Biochemist: The starting design is a 64-residue minibinder against a bacterial DUF4352 domain-containing protein.

Target: MKKIILAVSLLISSTSLSFSQGLSNPKGGGVLDIISITPEDVYSKITFEGQVSGYGNVFVAFKVAAINSSKNSGTLDGNARTILEDGTLITSPMKGTWKRMGANMMFYFTDAVNNGALNFVIFDVDLLQKTAEVTYYELHAAED

Starting design: EDEEVREELFLLLLQFLDFVFSNPEYGDFSEEDFEKFVELLQEIFGYDDDEFIEEMLEEFRRRR

Modelled complex:
């Protein structure tokens, strides 16, 4: 009985340290699937769908545009949508940068969620597997 | 201290500042919070340059 109580205390202490670090630890993340890639003259459109902890099933659309001659880095603009089970619509415009290393892309962006949250988000994209690992850091919490 | 990494961070942070300051509801983002964010981004990108942090803080002050 005392060993179980001690283990719970240690877990609580660990979570408290993580919680008090501010920006030192990600708030959450998930894995998204690439739904489409549509090449265009000035930019490409890339859409994703999947589960993100703290938000639910998210639909994301990006416009990615190259800014260098080798066309392996540039800027992005995007929008996300989530419909919660109660019908609430979560929306977030996005702005940031991207870079491509062969079949991998990294997206780095800020999203401004209509519930007041502000996040810094990383997509680690695998173009061959058509997936993205998502990590986000909460810069401002949602407002009540 | 790779020049490519510095350029990537600079662009990213300028886009962040333009995005945040275009929305008045985020205008209470403090200089201290921004410095911590720049430090986080430097850690993520494997970059370590105190002059860069100071340069970005000057950009923040210019827009605030």
């Amino acid at each position: 009985m005392k060993k179980i109580i001690l283990a719970v205390s240690l877990l609580i202490s660990s979570t408290s340290l993580s919680f008090s670090q501010g920006l030192s630890n990600p708030k959450g993340g998930g894995v998204l699937d690439i739904i489409s890639i549509t090449p265009e003259d000035v930019y490409s459109k890339i859409t994703f769908e999947g589960q993100v902890s703290g938000y639910g099933n998210v639909f994301v659309a990006f416009k990615v545009a190259a800014i260098n001659s080798s066309k392996n880095s540039g800027t992005l603009d995007g929008n996300a949508r989530t419909i919660l089970e109660d019908g609430t619509l979560i929306t977030s415009p996005m702005k940031g940068t991207w870079k491509r290393m062969g079949a991998n892309m990294m997206f780095y962006f800020t999203d401004a969620v209509n519930n007041g949250a502000l996040n810094f988000v990383i997509f680690d994209v695998d173009l061959l597997q058509k997936t993205a690992e998502v990590t986000y850091y909460e810069l401002h919490a949602a407002e009540d | 201290e790779d020049e490519e990494v510095r350029e990537e961070l600079f662009l990213l942070l300028l886009q962040f500042l333009d995005f945040v300051f275009s929305n008045p509801e985020y205008g209470d983002f403090s200089e201290e919070d921004f410095e911590k964010f720049v430090e986080l981004l430097q850690e993520i990108f494997g970059y370590d340059d105190d002059e860069f942090i100071e340069e970005m803080l000057e950009e923040f002050r210019r827009r605030r």

How does it sit?

Structural biologist: Two helices lie across the target's strands, covering its Tyr108, Phe120, Tyr137 and Leu139. All structures and binding changes here are computed, not measured.

Biochemist: With that as the baseline, take p.Leu11Pro in the binder's first helix. The leucine touches target Thr97.

Structural biologist: The substitution is predicted to impair binding. Proline makes no lasting contact and probably disturbs the helix.

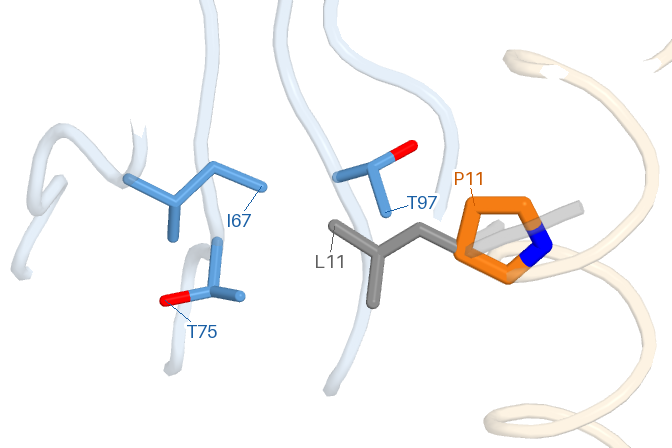
The p.Leu11Pro site near target Thr97, with the old side chain gray, the new orange and target residues blue. These views use one predicted model apiece and draw its polar contacts as dashes; the description keeps to bonds found in a majority of the models.

Biochemist: What about p.Phe37Leu in the second helix, where the ring meets target Phe120 and Leu139?

Structural biologist: Predicted binding is impaired. Leucine reaches both partners, but may fill the space less fully.

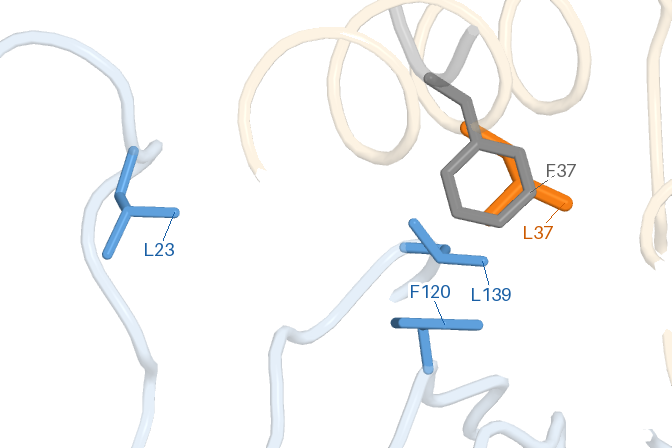
The p.Phe37Leu site beside target Phe120 and Leu139.

Biochemist: And p.Phe37Ser, replacing that same ring?

Structural biologist: It is predicted to impair binding severely. No reliable pose emerges; small, polar serine presumably leaves the hydrophobic patch uncovered.

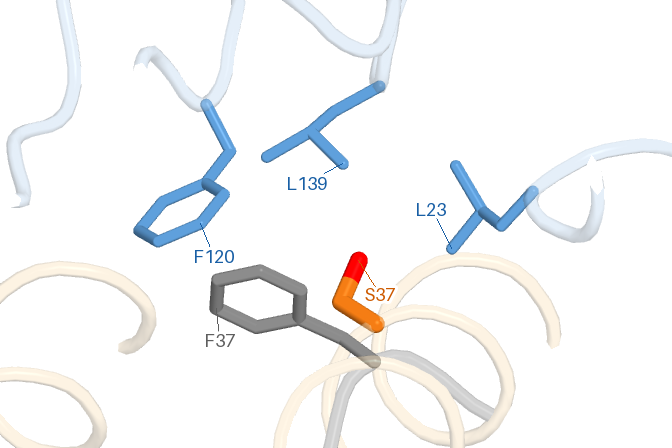
The p.Phe37Ser variant overlaid on the earlier pose, near target Phe120 and Leu139.

Biochemist: Binder Leu40 rests on target Tyr137. What does p.Leu40Val do?

Structural biologist: It impairs modelled binding, although valine keeps that contact and adds target Phe120. Its branching near the backbone may suit the helix poorly.

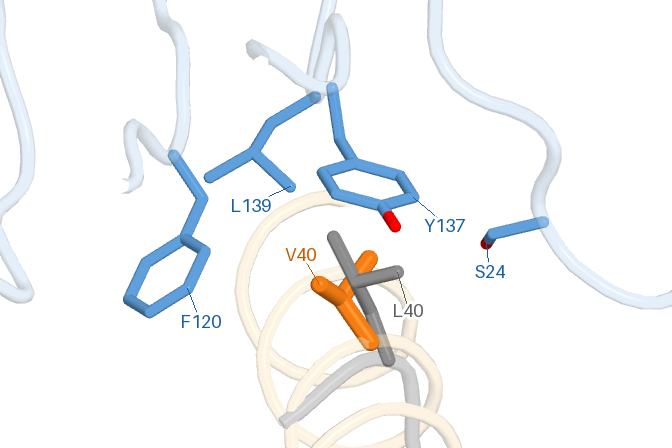
The p.Leu40Val site near target Phe120 and Tyr137, with the old binder superimposed.

Biochemist: Back beside target Thr97, how does p.Leu11Tyr fare?

Structural biologist: The prediction is impaired binding. Tyrosine touches target Thr75 as well as Thr97, so the contacts don't explain it.

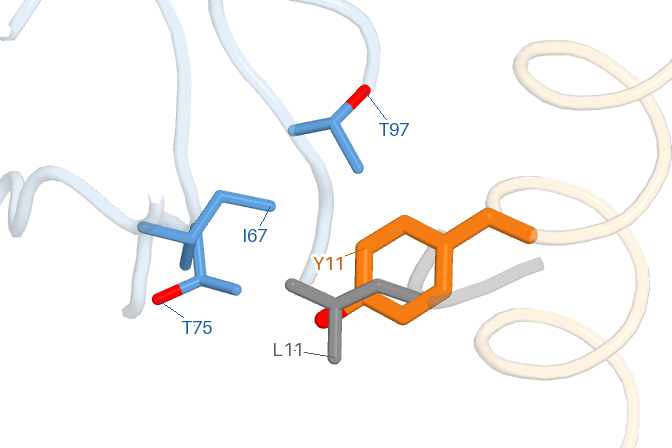
The p.Leu11Tyr site with target Thr75 and Thr97.

Biochemist: Consider p.Glu8Tyr, p.Gln15Gly and p.Ile44Leu together. The glutamate pairs with target Lys99, the glutamine grazes the surface, and the isoleucine contacts target Phe120, Ile122 and Tyr137.

Structural biologist: They are predicted to impair binding. The binder shifts, its Tyr8 trades the salt bridge for a hydrogen bond to target Thr97, and its Leu44 meets target Leu23 and Phe120. Glycine may also loosen the helix, but the effects can't be separated.

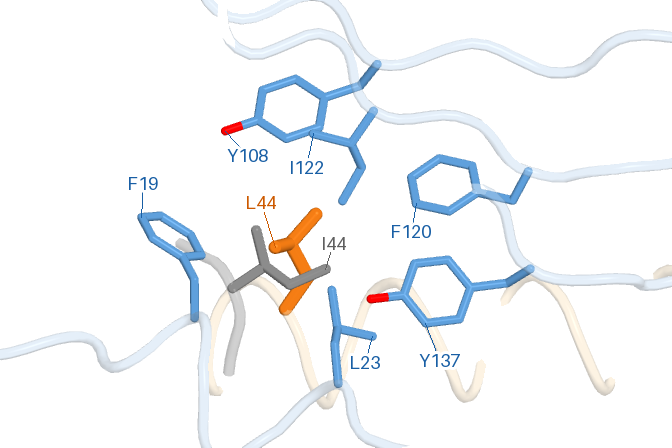
The p.Ile44Leu site among target Leu23, Phe120, Ile122 and Tyr137.

Biochemist: What of p.Gln15Ser, p.Asp28His and p.Phe37Val? The first two original residues only brush the target, while the ring lies against its Phe120 and Leu139.

Structural biologist: This design impairs predicted binding. Valine keeps both partners, but the pose moves and binder Leu11, Leu12 and Phe16 each lose a contact, suggesting a poorly seated first helix.

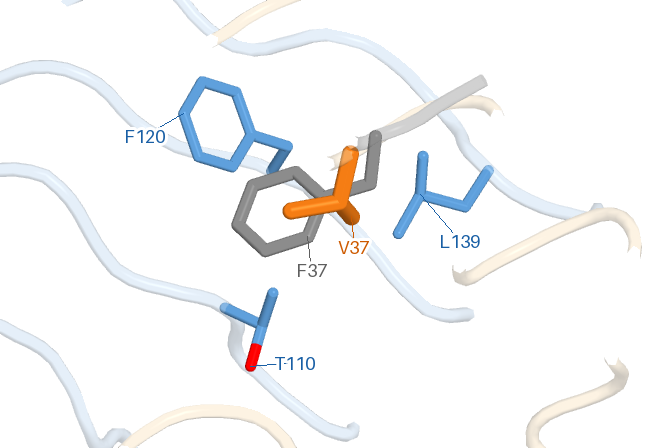
The p.Phe37Val site near target Phe120 and Leu139, with the old binder superimposed.

Biochemist: And p.Tyr26Val, p.Phe37Tyr and p.Ile44Gly? The loop tyrosine touches target Ala112; the other two share target Phe120.

Structural biologist: Binding is predicted to be greatly impaired, with no dependable pose. Shrinking two side chains while adding a hydroxyl at a hydrophobic patch could all contribute.

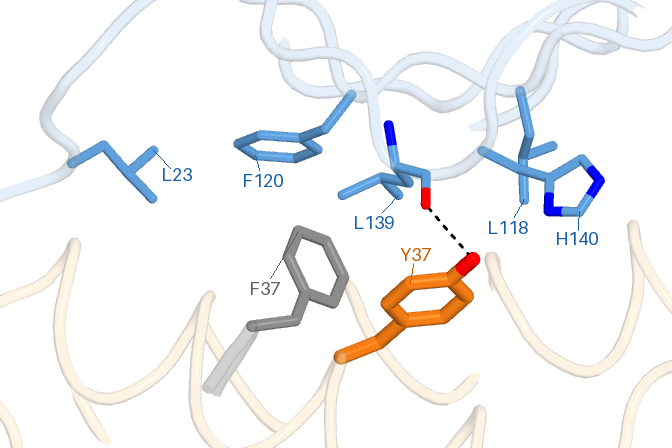
The p.Phe37Tyr site near target Phe120 and Leu139.

Biochemist: Binder Glu25, in the loop, has no stable target contact. What happens with p.Glu25Arg?

Structural biologist: It is predicted to improve binding greatly, and this design becomes the baseline. Arginine forms a salt bridge with target Glu143 and hydrogen bonds to the backbone of target Val113 and Asn114. Nearby, binder Tyr26 bonds to the target's Ala117 backbone, and binder Asp28 to target His140. A long, positive side chain seems to secure the loop where a negative one could not.

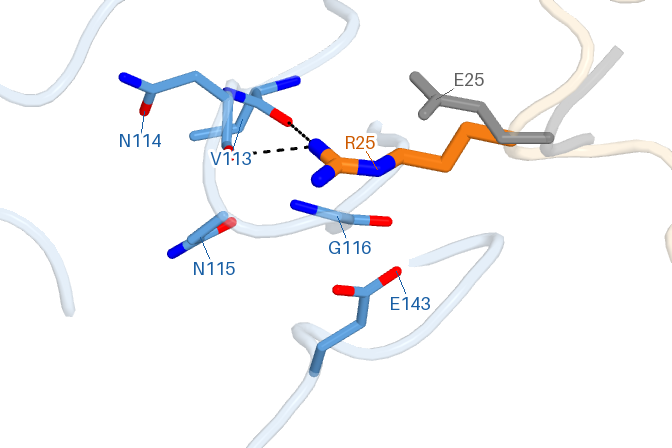
The p.Glu25Arg site with target Val113, Asn114 and Glu143.

Biochemist: On that baseline, take p.Leu11Ile, p.Phe37Val and p.Phe45Val. The leucine meets target Thr97, the first ring target Leu23, Phe120 and Leu139, and the second target Tyr108.

Structural biologist: Together they sharply impair modelled binding. Binder Ile11 and Val45 retain their partners, but Val37 keeps only target Leu139. Thinner hydrophobic packing is a plausible cause.

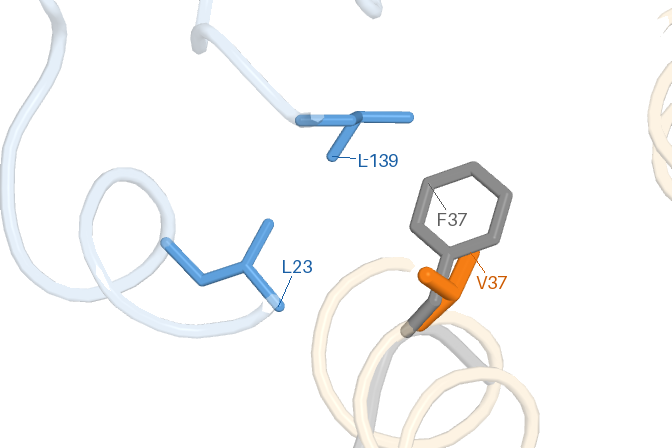
The p.Phe37Val site near target Leu23 and Leu139, with the old binder superimposed.

Biochemist: How about p.Glu8Lys, p.Phe29Gly and p.Lys36Glu? The glutamate pairs with target Lys99, the loop phenylalanine covers target Leu118 and Leu139, and the lysine skims target Leu23.

Structural biologist: A large impairment is predicted, and the binder's placement is uncertain. Repulsion from target Lys99 and lost loop packing are both possible reasons.

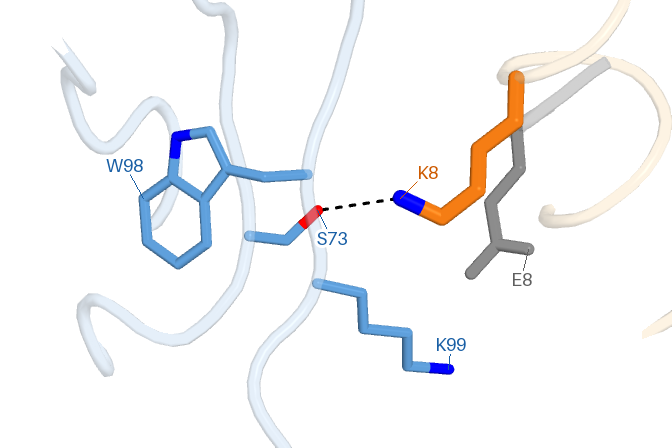
The p.Glu8Lys site beside target Lys99.

Biochemist: Then p.Leu12His, p.Phe16Asp and p.Ile44Thr? The original residues' target partners include Tyr108, Leu118 and Ile122, respectively.

Structural biologist: They are predicted to impair binding heavily. In a shifted pose, histidine hydrogen-bonds to target Asp77 and aspartate to target Thr110, while the bridge to target Lys99 disappears. The polar bonds apparently can't replace the hydrophobic packing.

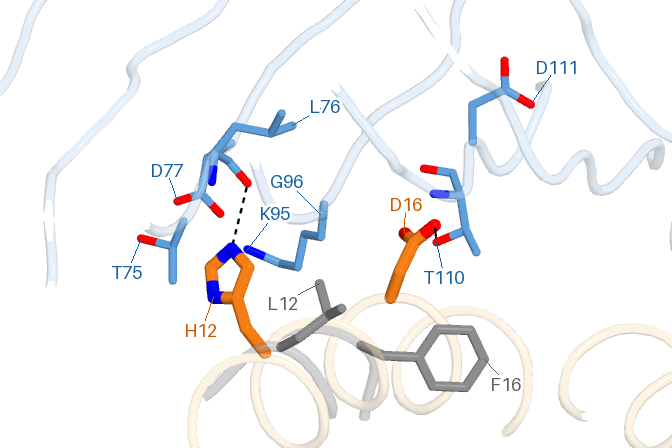
The p.Leu12His and p.Phe16Asp sites with target Asp77, Lys95 and Thr110.

Biochemist: What about p.Glu1Ser, p.Leu12Phe and p.Gln15Arg? The glutamate has no steady partner, the leucine touches target Thr97, Tyr108 and Phe120, and the glutamine now bonds to the target's Gly96 backbone.

Structural biologist: Predicted binding improves, so all three join the baseline. Binder Phe12 keeps the leucine's partners and adds target Gly96 and Phe109. Binder Arg15 adds a bond to the target's Leu76 backbone and a salt bridge to its Asp77, despite lying near its positive Lys95. Fuller packing and charge pairing may both help; neither is isolated.

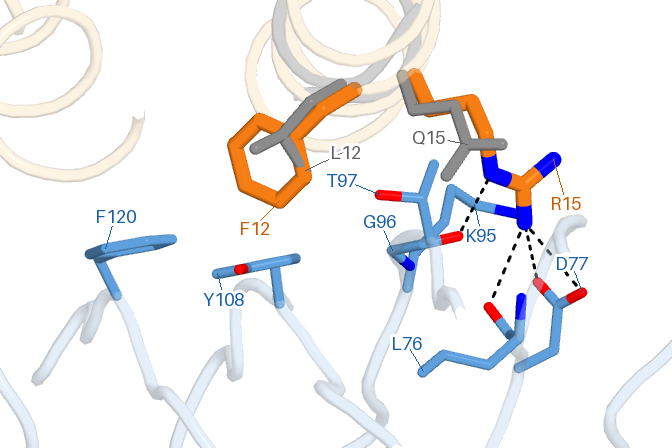
The p.Leu12Phe and p.Gln15Arg sites with target Asp77, Gly96 and Tyr108.

Biochemist: Now p.Leu14Arg, p.Phe19Gln and p.Asp33Ser. Only the phenylalanine has steady contacts, with target Pro93, Met94, Lys95, Thr110 and Ala112.

Structural biologist: Predicted binding is essentially unchanged, and the baseline stays. Glutamine hydrogen-bonds to target Thr110, perhaps offsetting the lost ring.

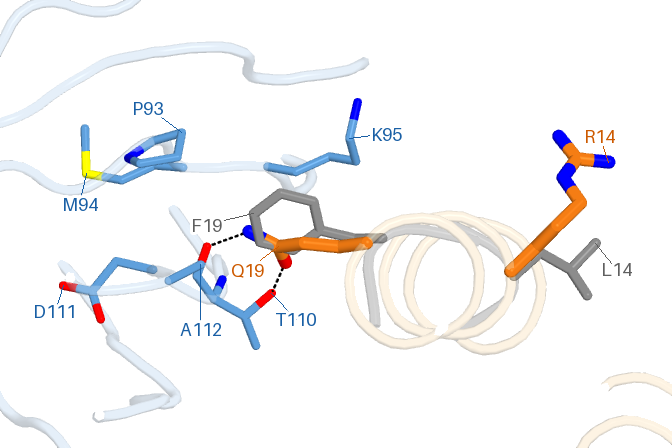
The p.Phe19Gln and p.Leu14Arg sites with target Lys95 and Thr110.

Biochemist: And p.Arg25Thr, p.Lys36Tyr and p.Ile44Leu? The arginine pairs with target Glu143, the lysine grazes target Leu23, and the isoleucine meets target Ile122 and Tyr137.

Structural biologist: That combination is predicted to impair binding strongly. Tyrosine finds the target's Phe19 and leucine its Phe120, but threonine hardly reaches the surface. Losing the arginine's bonds probably contributes.

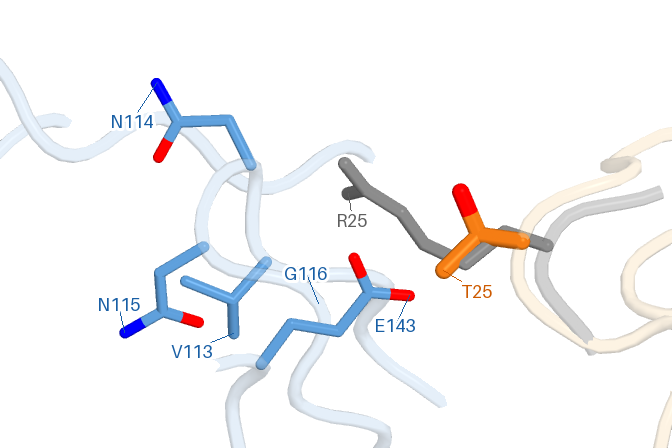
The p.Arg25Thr site near target Asn114 and Glu143.

Biochemist: What does p.Phe37Ala do alone, opposite target Phe120 and Leu139?

Structural biologist: It greatly impairs predicted binding, leaving no convincing pose. Since alanine is nonpolar, this suggests that bulk matters here.

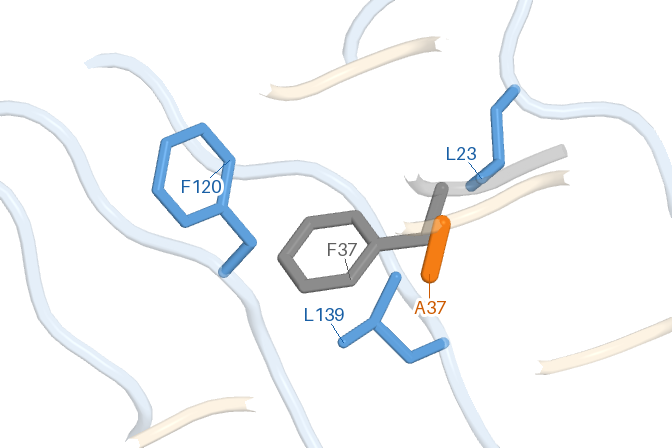
The p.Phe37Ala variant overlaid on the earlier pose, near target Phe120 and Leu139.

Biochemist: Binder Leu41 also leans on target Phe120. What of p.Leu41Glu?

Structural biologist: Severe impairment is expected, and the binder can't be placed reliably. Burying a charge against that ring is probably costly.

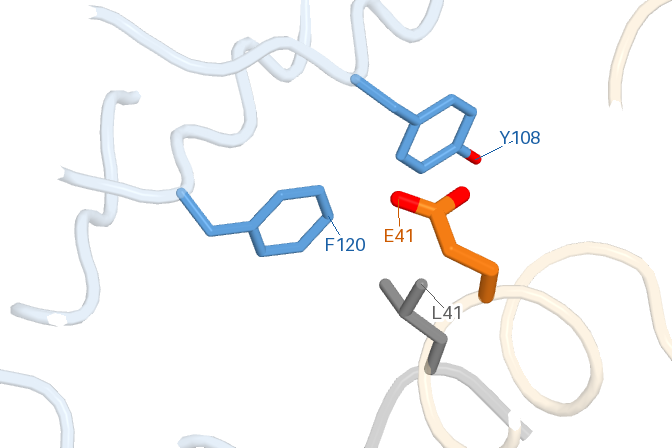
The p.Leu41Glu site with target Tyr108 and Phe120.

Biochemist: Take p.Leu11Glu, p.Phe12Asp and p.Asp28Thr. The leucine and phenylalanine share target Thr97, and the aspartate bonds to target His140.

Structural biologist: Modelled binding is drastically impaired, without a trustworthy pose. Two acids in place of hydrophobic residues may unseat the first helix.

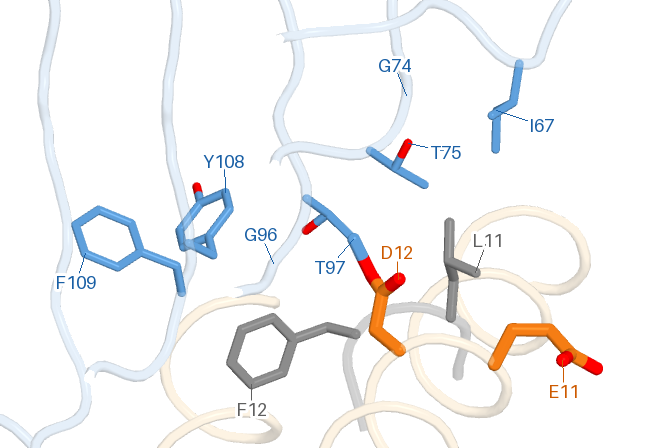
The p.Phe12Asp and p.Leu11Glu sites near target Thr97 and Tyr108.

Biochemist: How about p.Phe19Ser, p.Arg25Tyr and p.Leu40Met? The ring spans target Pro93 to Lys95, the arginine pairs with target Glu143, and the leucine touches target Leu23 and Tyr137.

Structural biologist: They are predicted to impair binding greatly. Serine retains only target Thr110, and tyrosine loses the salt bridge, though it makes a backbone hydrogen bond with target His140. Methionine adds target Phe120, apparently too little to compensate.

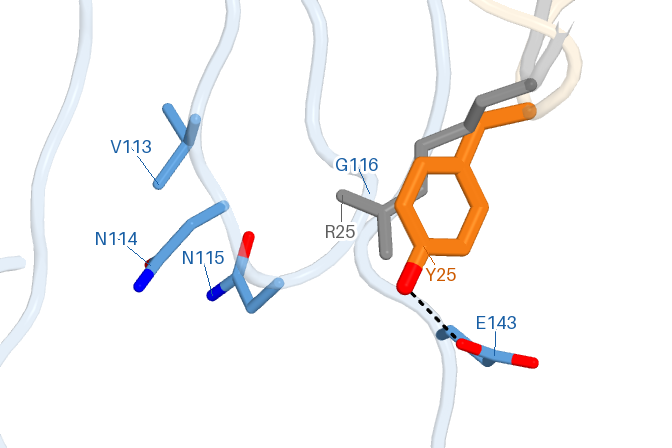
The p.Arg25Tyr site with target Gly116 and Glu143.

Biochemist: Which design comes out best overall?

Structural biologist: The one carrying p.Glu1Ser, p.Leu12Phe, p.Gln15Arg and p.Glu25Arg. Its interface is confidently modelled, and its predicted binding is greatly improved over the start.

Final design: SDEEVREELFLFLLRFLDFVFSNPRYGDFSEEDFEKFVELLQEIFGYDDDEFIEEMLEEFRRRR

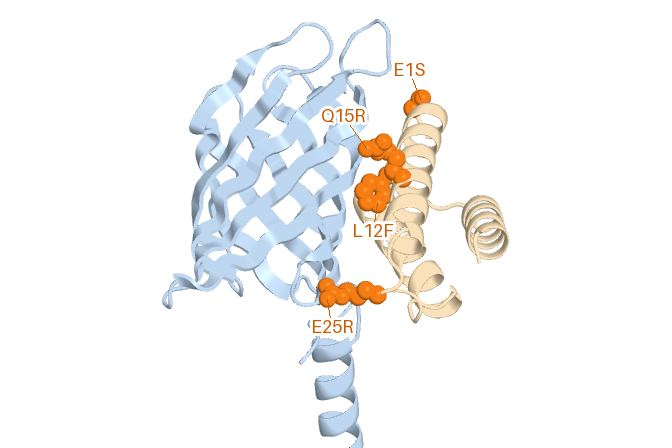
The final complex, with the target pale blue, the binder pale orange and substituted side chains as orange spheres.

Biochemist: So what does this target want from a binder?

Structural biologist: The predictions favor a bulky hydrophobic center over the target's strands. The clearest cases are binder Phe37, where even leucine falls short, and Leu41, where glutamate is poorly tolerated. Leucine is also preferred to the replacements tried at binder positions 11 and 40. Binder Phe12, Phe16, Tyr26, Ile44 and Phe45 extend the packing, though their evidence comes from combined substitutions, and position 19 may accept glutamine.

Around that center, the predictions favor complementary charges: above all binder Arg25 with target Glu143, and less certainly binder Arg15 with target Asp77 and binder Glu8 with target Lys99. They disfavor shrinking or charging the central side chains, and putting proline in the first helix.